Interviewer: The target is the putative type II restriction enzyme MjaVIP from Methanocaldococcus jannaschii.

Target sequence: MLHFGGFIMEINHISKILEKEREEYIRNKVEEYLKQGFSKDDAVNKANQSWRTYIGHRIQDVIYNLLKKFLKDSGLKVTTDKALNNRNLPEELDKVKRLIAINYGEYLFLPDADVIVYKVENNDIKIIAIISVKNSFRERRFETTYWKLKLKESPVTSHIKVFLATPDKDNEISYKCPNGKPKKMRIILEYELDGIYFLKEDFEETEKAKHFGKIVEDIIEISKKL

Starting minibinder: SDLEKRAELLIEFAEYLIRLAEELLEEGRPKFAIEWLKMAVRILQLALELARKNNLDELAERIEKLIERAKELIERAEKIKES

This is the structural model for those sequences.
């Protein structure tokens, strides 16, 4: 295999780059909200909320562009939840949307799928994996596991791999507790999901918990088995 | 060749990072643009190593020009950051 080691190391630096954006972003947003007449406390809260939205979109965009480029030669295609929510979908993307939808009786809902990897063979579409992107786990920390469980309930979607990609900024799942046991959230996420991919250098590495740069090889290997 | 294809993928991703940095410069965010540009340069250096080891001279020359462009953008961004 080619020397992906240097590339994997560079991908680990993404979380550090994102953290360098945070302070200036928040400062600028606080100033903007103060000029709009908000109190200091309200401006700070709004700025932090704005940062969480911004960073989530930034991480998703980087992941999308990385996967789209590096999976292309393996015959794999990549799309996003944003693309699937457009009103005038091309036929191919409309099929992708329908193939990942969860049936709730009269209603169909899309799982939390920031990035979707699929392939096209003989005009048939097969969903390989979905990647959920989480910067932190303060709220909705088990949403990704819920969607994995829902996808497993149907034979049409049970093959879909569900991955979590995260910088884990606040170290909520990266390290063991002081008593040597893994954190409860880490145990549950690692058990239920098909993989956790960290956008940082330092964390407790396991068979399912890996550096993000390894996700390309893992997806390619999975696609060959399907 | 497979090595040439690999170098091309690294170049394509580095070009994306350069475009991202250019957008950040236009938004008045030179500090963040510099970090993405530095990452792009390091990735291009990996591609250059592949190209040189496999005697892909035209590709290596193209990569060197991209590295030069990225470094010029870093210098520009550093001046904007200081003002």
């Amino acid at each position: 295999m080619l020397h992906f080691g240097g590339f994997i190391m560079e991908i680990n630096h993404i979380s550090k780059i994102l953290e360098k954006e945070r302070e200036e972003y928040i400062r600028n947003k606080v100033e903007e909200y103060l000029k709009q007449g908000f109190s200091k406390d309200d401006a700070v809260n709004k700025a932090n909320q704005s940062w969480r939205t911004y960073i989530g979109h930034r991480i998703q965009d980087v992941i999308y562009n990385l996967l789209k480029k590096f999976l292309k030669d393996s015959g794999l295609k990549v799309t996003t939840d944003k693309a699937l929510n457009n009103r005038n979908l091309p036929e191919e993307l409309d099929k992708v949307k329908r193939l990942i939808a969860i049936n709730y009786g009269e209603y169909l809902f899309l799982p939390d799928a920031d990035v979707i990897v699929y392939k096209v063979e003989n005009n048939d579409i097969k969903i390989i994996a979905i990647i959920s992107v989480k910067n932190s786990f303060r709220e909705r920390r088990f949403e990704t596991t819920y969607w994995k469980l829902k996808l497993k309930e149907s034979p049409v979607t049970s093959h879909i791999k569900v991955f979590l990609a995260t910088p884990d900024k606040d170290n909520e799942i990266s390290y063991k507790c002081p008593n040597g046991k893994p954190k409860k959230m880490r145990i549950i996420l690692e058990y239920e999901l098909d993989g956790i991919y960290f956008l940082k250098e330092d964390f407790e590495e396991t068979e399912k918990a890996k550096h993000f740069g390894k996700i390309v090889e893992d997806i390619i290997e999975i696609s060959k088995k399907l | 060749s497979d090595l040439e294809k690999r170098a091309e993928l690294l170049i394509e991703f580095a070009e994306y990072l350069i475009r991202l940095a250019e957008e950040l410069l236009e938004e008045g965010r030179p500090k963040f643009a510099i970090e993405w540009l530095k990452m792009a340069v390091r990735i291009l250096q990996l591609a250059l190593e592949l190209a040189r080891k496999n005697n892909l001279d035209e590709l290596a020359e193209r990569i060197e020009k991209l590295i030069e462009r990225a470094k010029e953008l870093i210098e520009r961004a550093e001046k904007i950051k200081e003002s």

Designer: Every structure and effect on binding here is computed, not measured.

Interviewer: Does the binder bind the target better with I43F?

Designer: No, it is predicted to be probably worse. I43, on the binder's second helix, rests against target F7 and E10. The larger phenylalanine also reaches target I11, but binder L10 and F13 lose contact with target F7, so the ring may unsettle nearby packing.

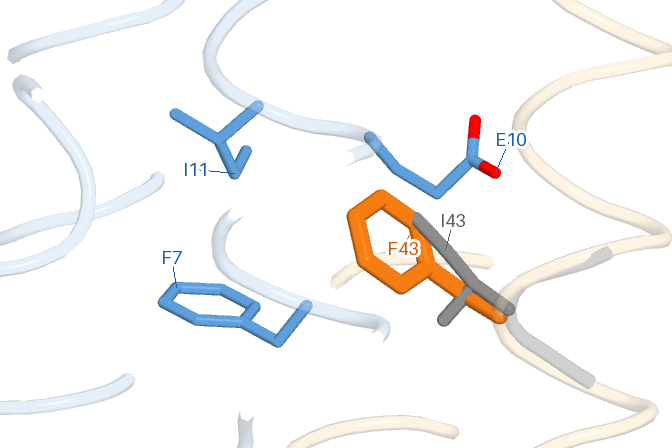
I43F beside target F7, E10 and I11, with the old side chain gray, the new one orange and target residues blue. Dashes in these pictures mark polar contacts in a single prediction; only those that persist from model to model count as bonds in the text.

Interviewer: Could L9M/E27Y/I43F give a tighter hold?

Designer: No, a far looser predicted hold. On the first helix, binder L9 originally touches target F70, while E27 has no stable partner. The mutant cannot be placed reliably, so contacts cannot explain the drop.

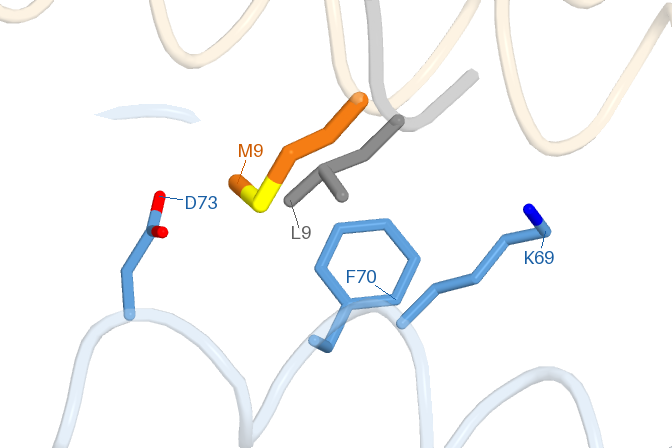
L9M beside target K69, F70 and D73.

Interviewer: Hypothetically, would L46M make binding worse or better?

Designer: Probably worse, as modelled. On the second helix, leucine meets target G6, and the longer methionine adds F7. Binder F32 loses target K20 and E24, which may outweigh that gain. The starting sequence remains the working design.

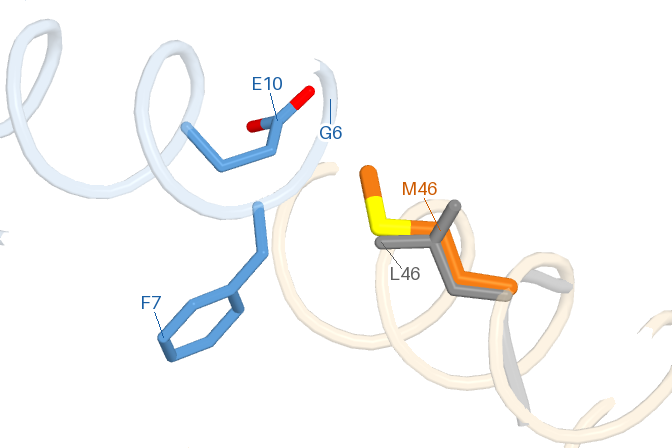
L46M beside target G6, F7 and E10.

Interviewer: Should L9Q be avoided?

Designer: No, it greatly boosts predicted binding. Glutamine keeps leucine's contact with target F70 and adds a hydrogen bond to D73. Its amide seems well suited to a spot where an aromatic ring adjoins an acid. Binder L20 also gains target R58, and L46 gains target F7. L9Q enters the working design.

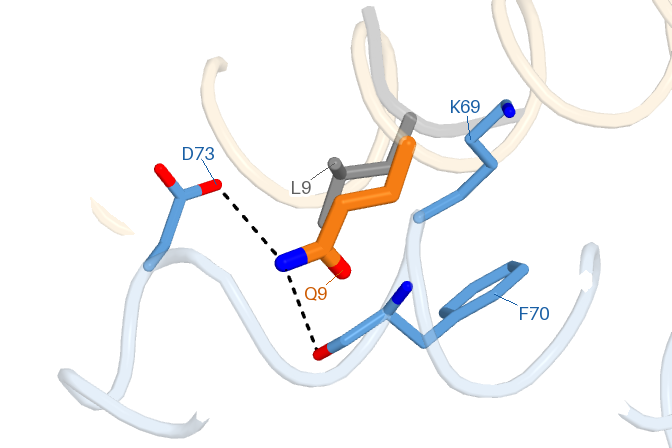
L9Q beside target K69, F70 and D73.

Interviewer: Tell me whether M39L/I43Y/L46M improves affinity.

Designer: No, predicted affinity probably drops. Binder M39 spans target E10, I11, I14 and I17, whereas leucine keeps only E10. Y43 adds hydrogen bonds to the target backbone at F7 and I11, and M46 trades target G6 for E10. Lost hydrophobic packing may be the cost, but no replacement is isolated, and none is kept.

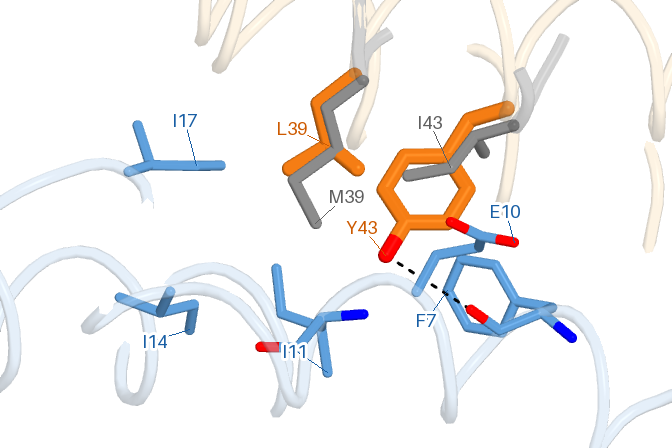
M39L and I43Y beside target F7, E10, I11, I14 and I17.

Interviewer: How would E8R/Q9M/I43F change the interaction?

Designer: It is expected to weaken it. Binder position 8 has no lasting contact either way. M9 touches target F70 and D73 but cannot donate glutamine's hydrogen bond, and binder positions 43 and 13 both lose target F7. Either loss could matter.

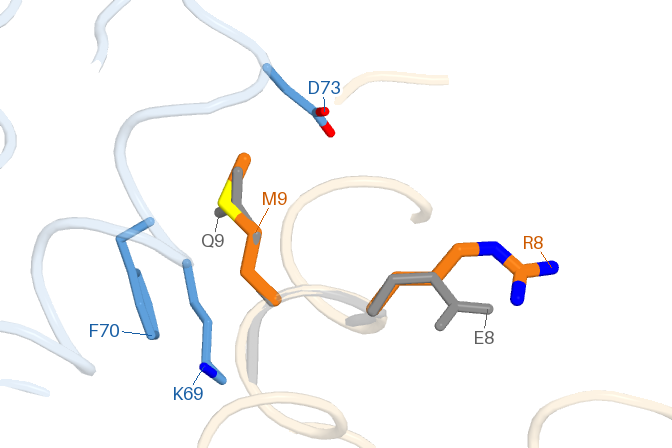
Q9M and E8R with target K69, F70 and D73.

Interviewer: Does the binder do better with F13I/Y16H/K31L?

Designer: No, far worse in the prediction. Binder F13 lies in a largely hydrophobic patch including target F7, V62, L66 and F70. Y16 hydrogen-bonds to target D61, and K31 only grazes target E24. The mutant moves to another surface, around target F142 and Y107, suggesting that the large first-helix aromatics help anchor the original placement.

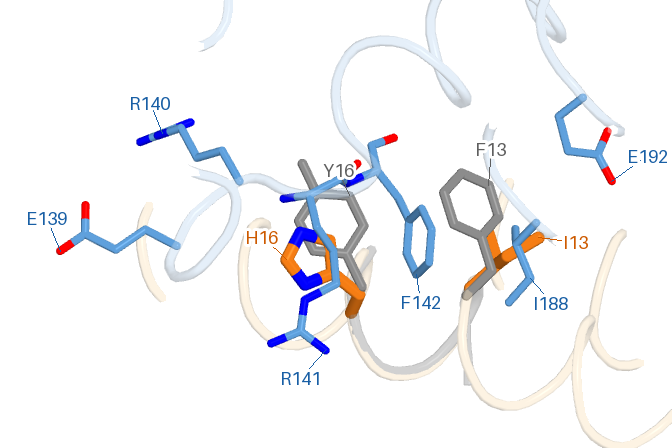
F13I and Y16H with target R140, R141, F142, I188 and E192, the earlier binder overlaid on the mutant's pose.

Interviewer: Could K5E/Q9L/L20M tighten the hold?

Designer: No, the computed hold is far looser. Binder K5 touches target D73, Q9 hydrogen-bonds to it, and L20 meets target R58. Removing that bond while placing an acid near D73 is plausibly harmful, but there is no dependable mutant structure to confirm it. The working design still carries only L9Q.

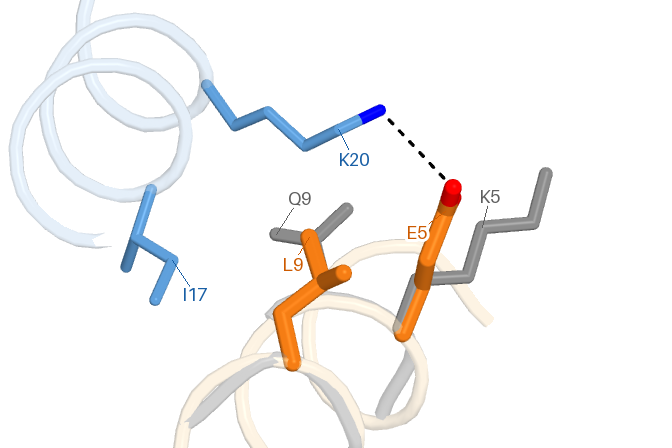
Q9L and K5E with target I17 and K20, the earlier binder overlaid on the mutant's pose.

Interviewer: Would K5H/M39L/I43F/L46M make binding worse or better?

Designer: Slightly better, by prediction. H5 keeps the contact with target D73. L39 retains target E10 and I17 but gives up I11 and I14, while F43 picks up target I11 and M46 trades target G6 for E10. Binder F13 loses some packing. Since I43F and L46M were each probably worse alone, their effects seem to depend on the surrounding sequence. All four join the working design.

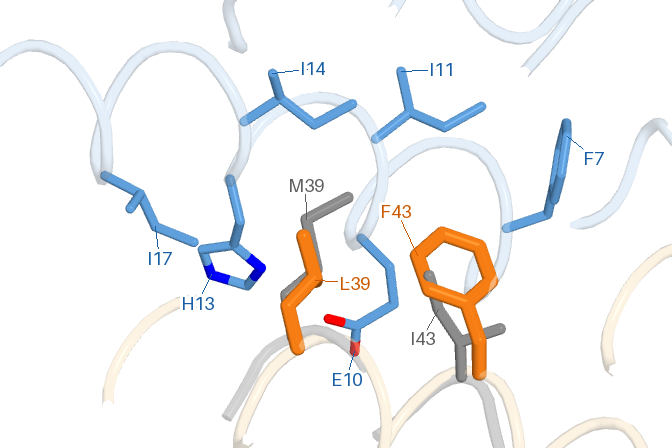
M39L and I43F beside target F7, E10, I11, H13, I14 and I17.

Interviewer: Should H5K/Q9K be avoided?

Designer: Yes, predicted binding drops. K9 forms a salt bridge with target D73 but loses the hydrogen bond that Q9 now makes to the backbone of target F70. K5 only brushes D73. Pairing opposite charges apparently does not make up for those losses.

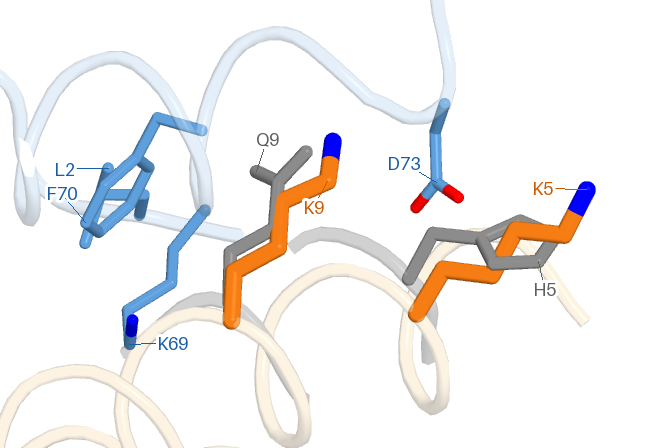
Q9K and H5K with target L2, K69, F70 and D73.

Interviewer: Can you say whether H5K/E27L improves affinity?

Designer: Predicted affinity stays about level. Either residue at binder position 5 touches target D73, and neither at 27 has a consistent partner. That points to Q9K as the likelier cause of the previous drop. The working design is unchanged.

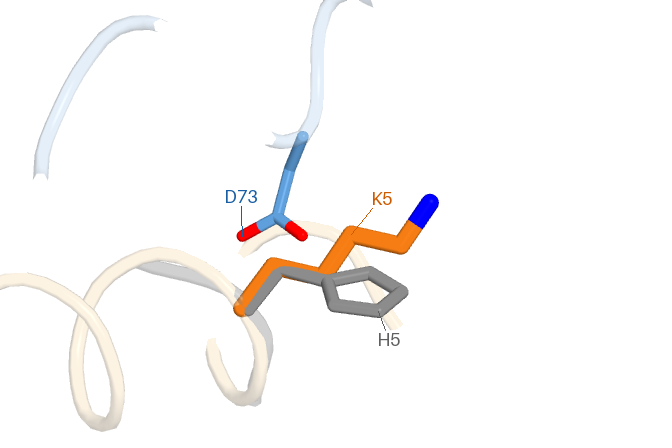
H5K beside target D73.

Interviewer: How would L24Y/K38E change the interaction?

Designer: It is predicted to strengthen it slightly. L24, on the binder's first helix, scarcely reaches target E21 and R58. Tyrosine lies against both and hydrogen-bonds to target E21 and Y54, although binder L20 loses R58. Position 38 makes no stable contact either way, so the tyrosine's reach and hydroxyl are the likelier, though unproven, explanation. Both are carried forward.

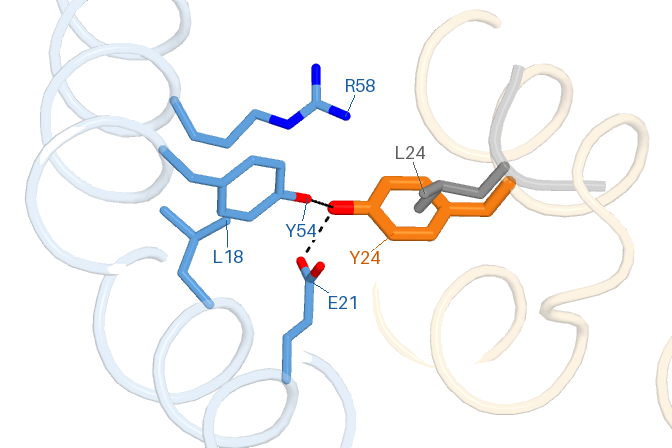
L24Y beside target L18, E21, Y54 and R58.

Interviewer: Is binding better with F32K?

Designer: No, it is modelled as worse. On the second helix, F32 lies across target K20, E21 and E24. Lysine keeps E21 and forms a salt bridge with E24 but loses K20, and binder Q9 loses its bond to target D73. A broad ring may suit the carbon stems of these charged residues better.

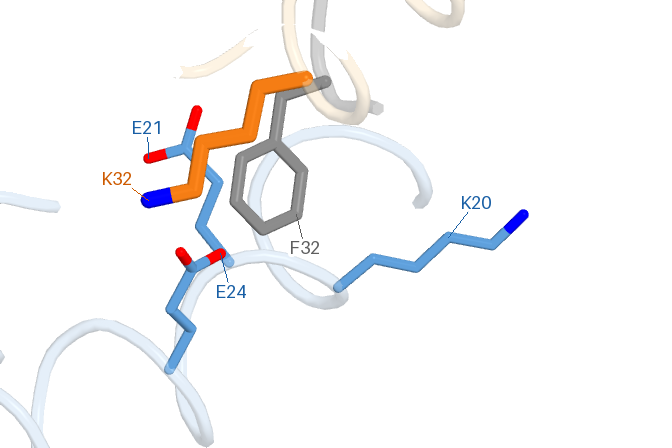
F32K beside target K20, E21 and E24.

Interviewer: Could H5Y/Y24L/E38K give a tighter hold?

Designer: No, a looser one is expected. Y5 still touches target D73, and position 38 remains without a partner. L24 forfeits the hydrogen bonds to target E21 and Y54, which again suggests a role for Y24 without isolating it.

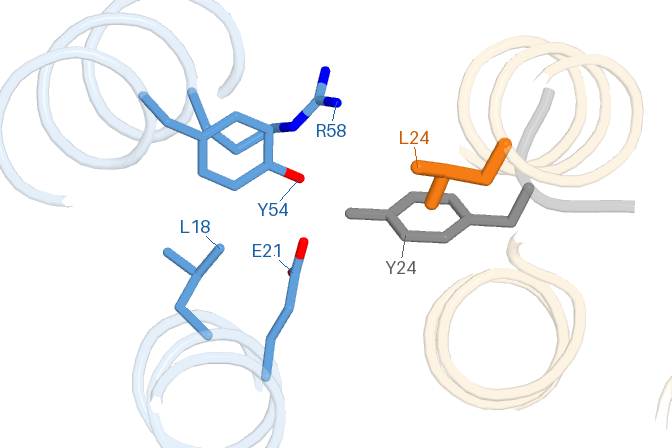
Y24L beside target L18, E21, Y54 and R58.

Interviewer: Which design comes out best overall?

Designer: The one carrying K5H/L9Q/L24Y/K38E/M39L/I43F/L46M. It is predicted to bind far better than the start, with a confidently modelled interface.

Final sequence: SDLEHRAEQLIEFAEYLIRLAEEYLEEGRPKFAIEWLELAVRFLQMALELARKNNLDELAERIEKLIERAKELIERAEKIKES

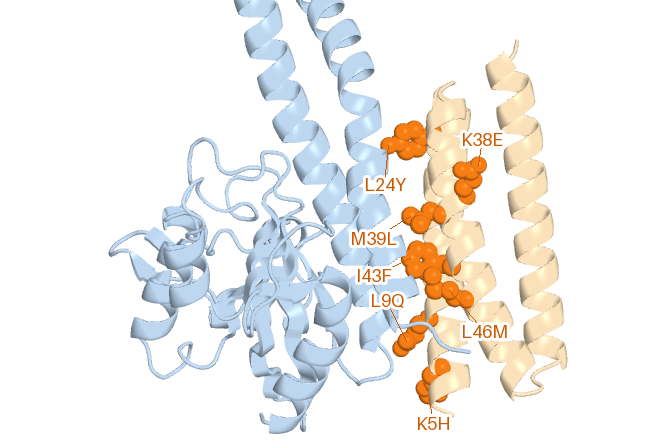
The final complex, with the target pale blue, the binder pale orange and side chains that differ from the start as orange spheres.

Interviewer: What does this target want from a binder?

Designer: The predictions most clearly favor glutamine at binder position 9, packing against target F70 and hydrogen-bonding to its backbone and to D73. Along the same helix, they support keeping F13 against target L66 and F70, Y16 bonded to target D61, and Y24 bonded to target E21 and Y54, though that evidence comes from combined replacements.

On the second helix, they favor a ring at 32 and, slightly and only as a set with H5, hydrophobic L39, F43 and M46 along target G6 to I17. Binder W36 covers target I14, I17 and L18, while binder E12, E35 and R42 form salt bridges with target K72, K20 and E10, respectively, although no mutant tests these four.

They argue against lysine at 32, leucine and probably methionine or lysine at 9, shrinking 13 and 16 together, and probably I43F or L46M alone.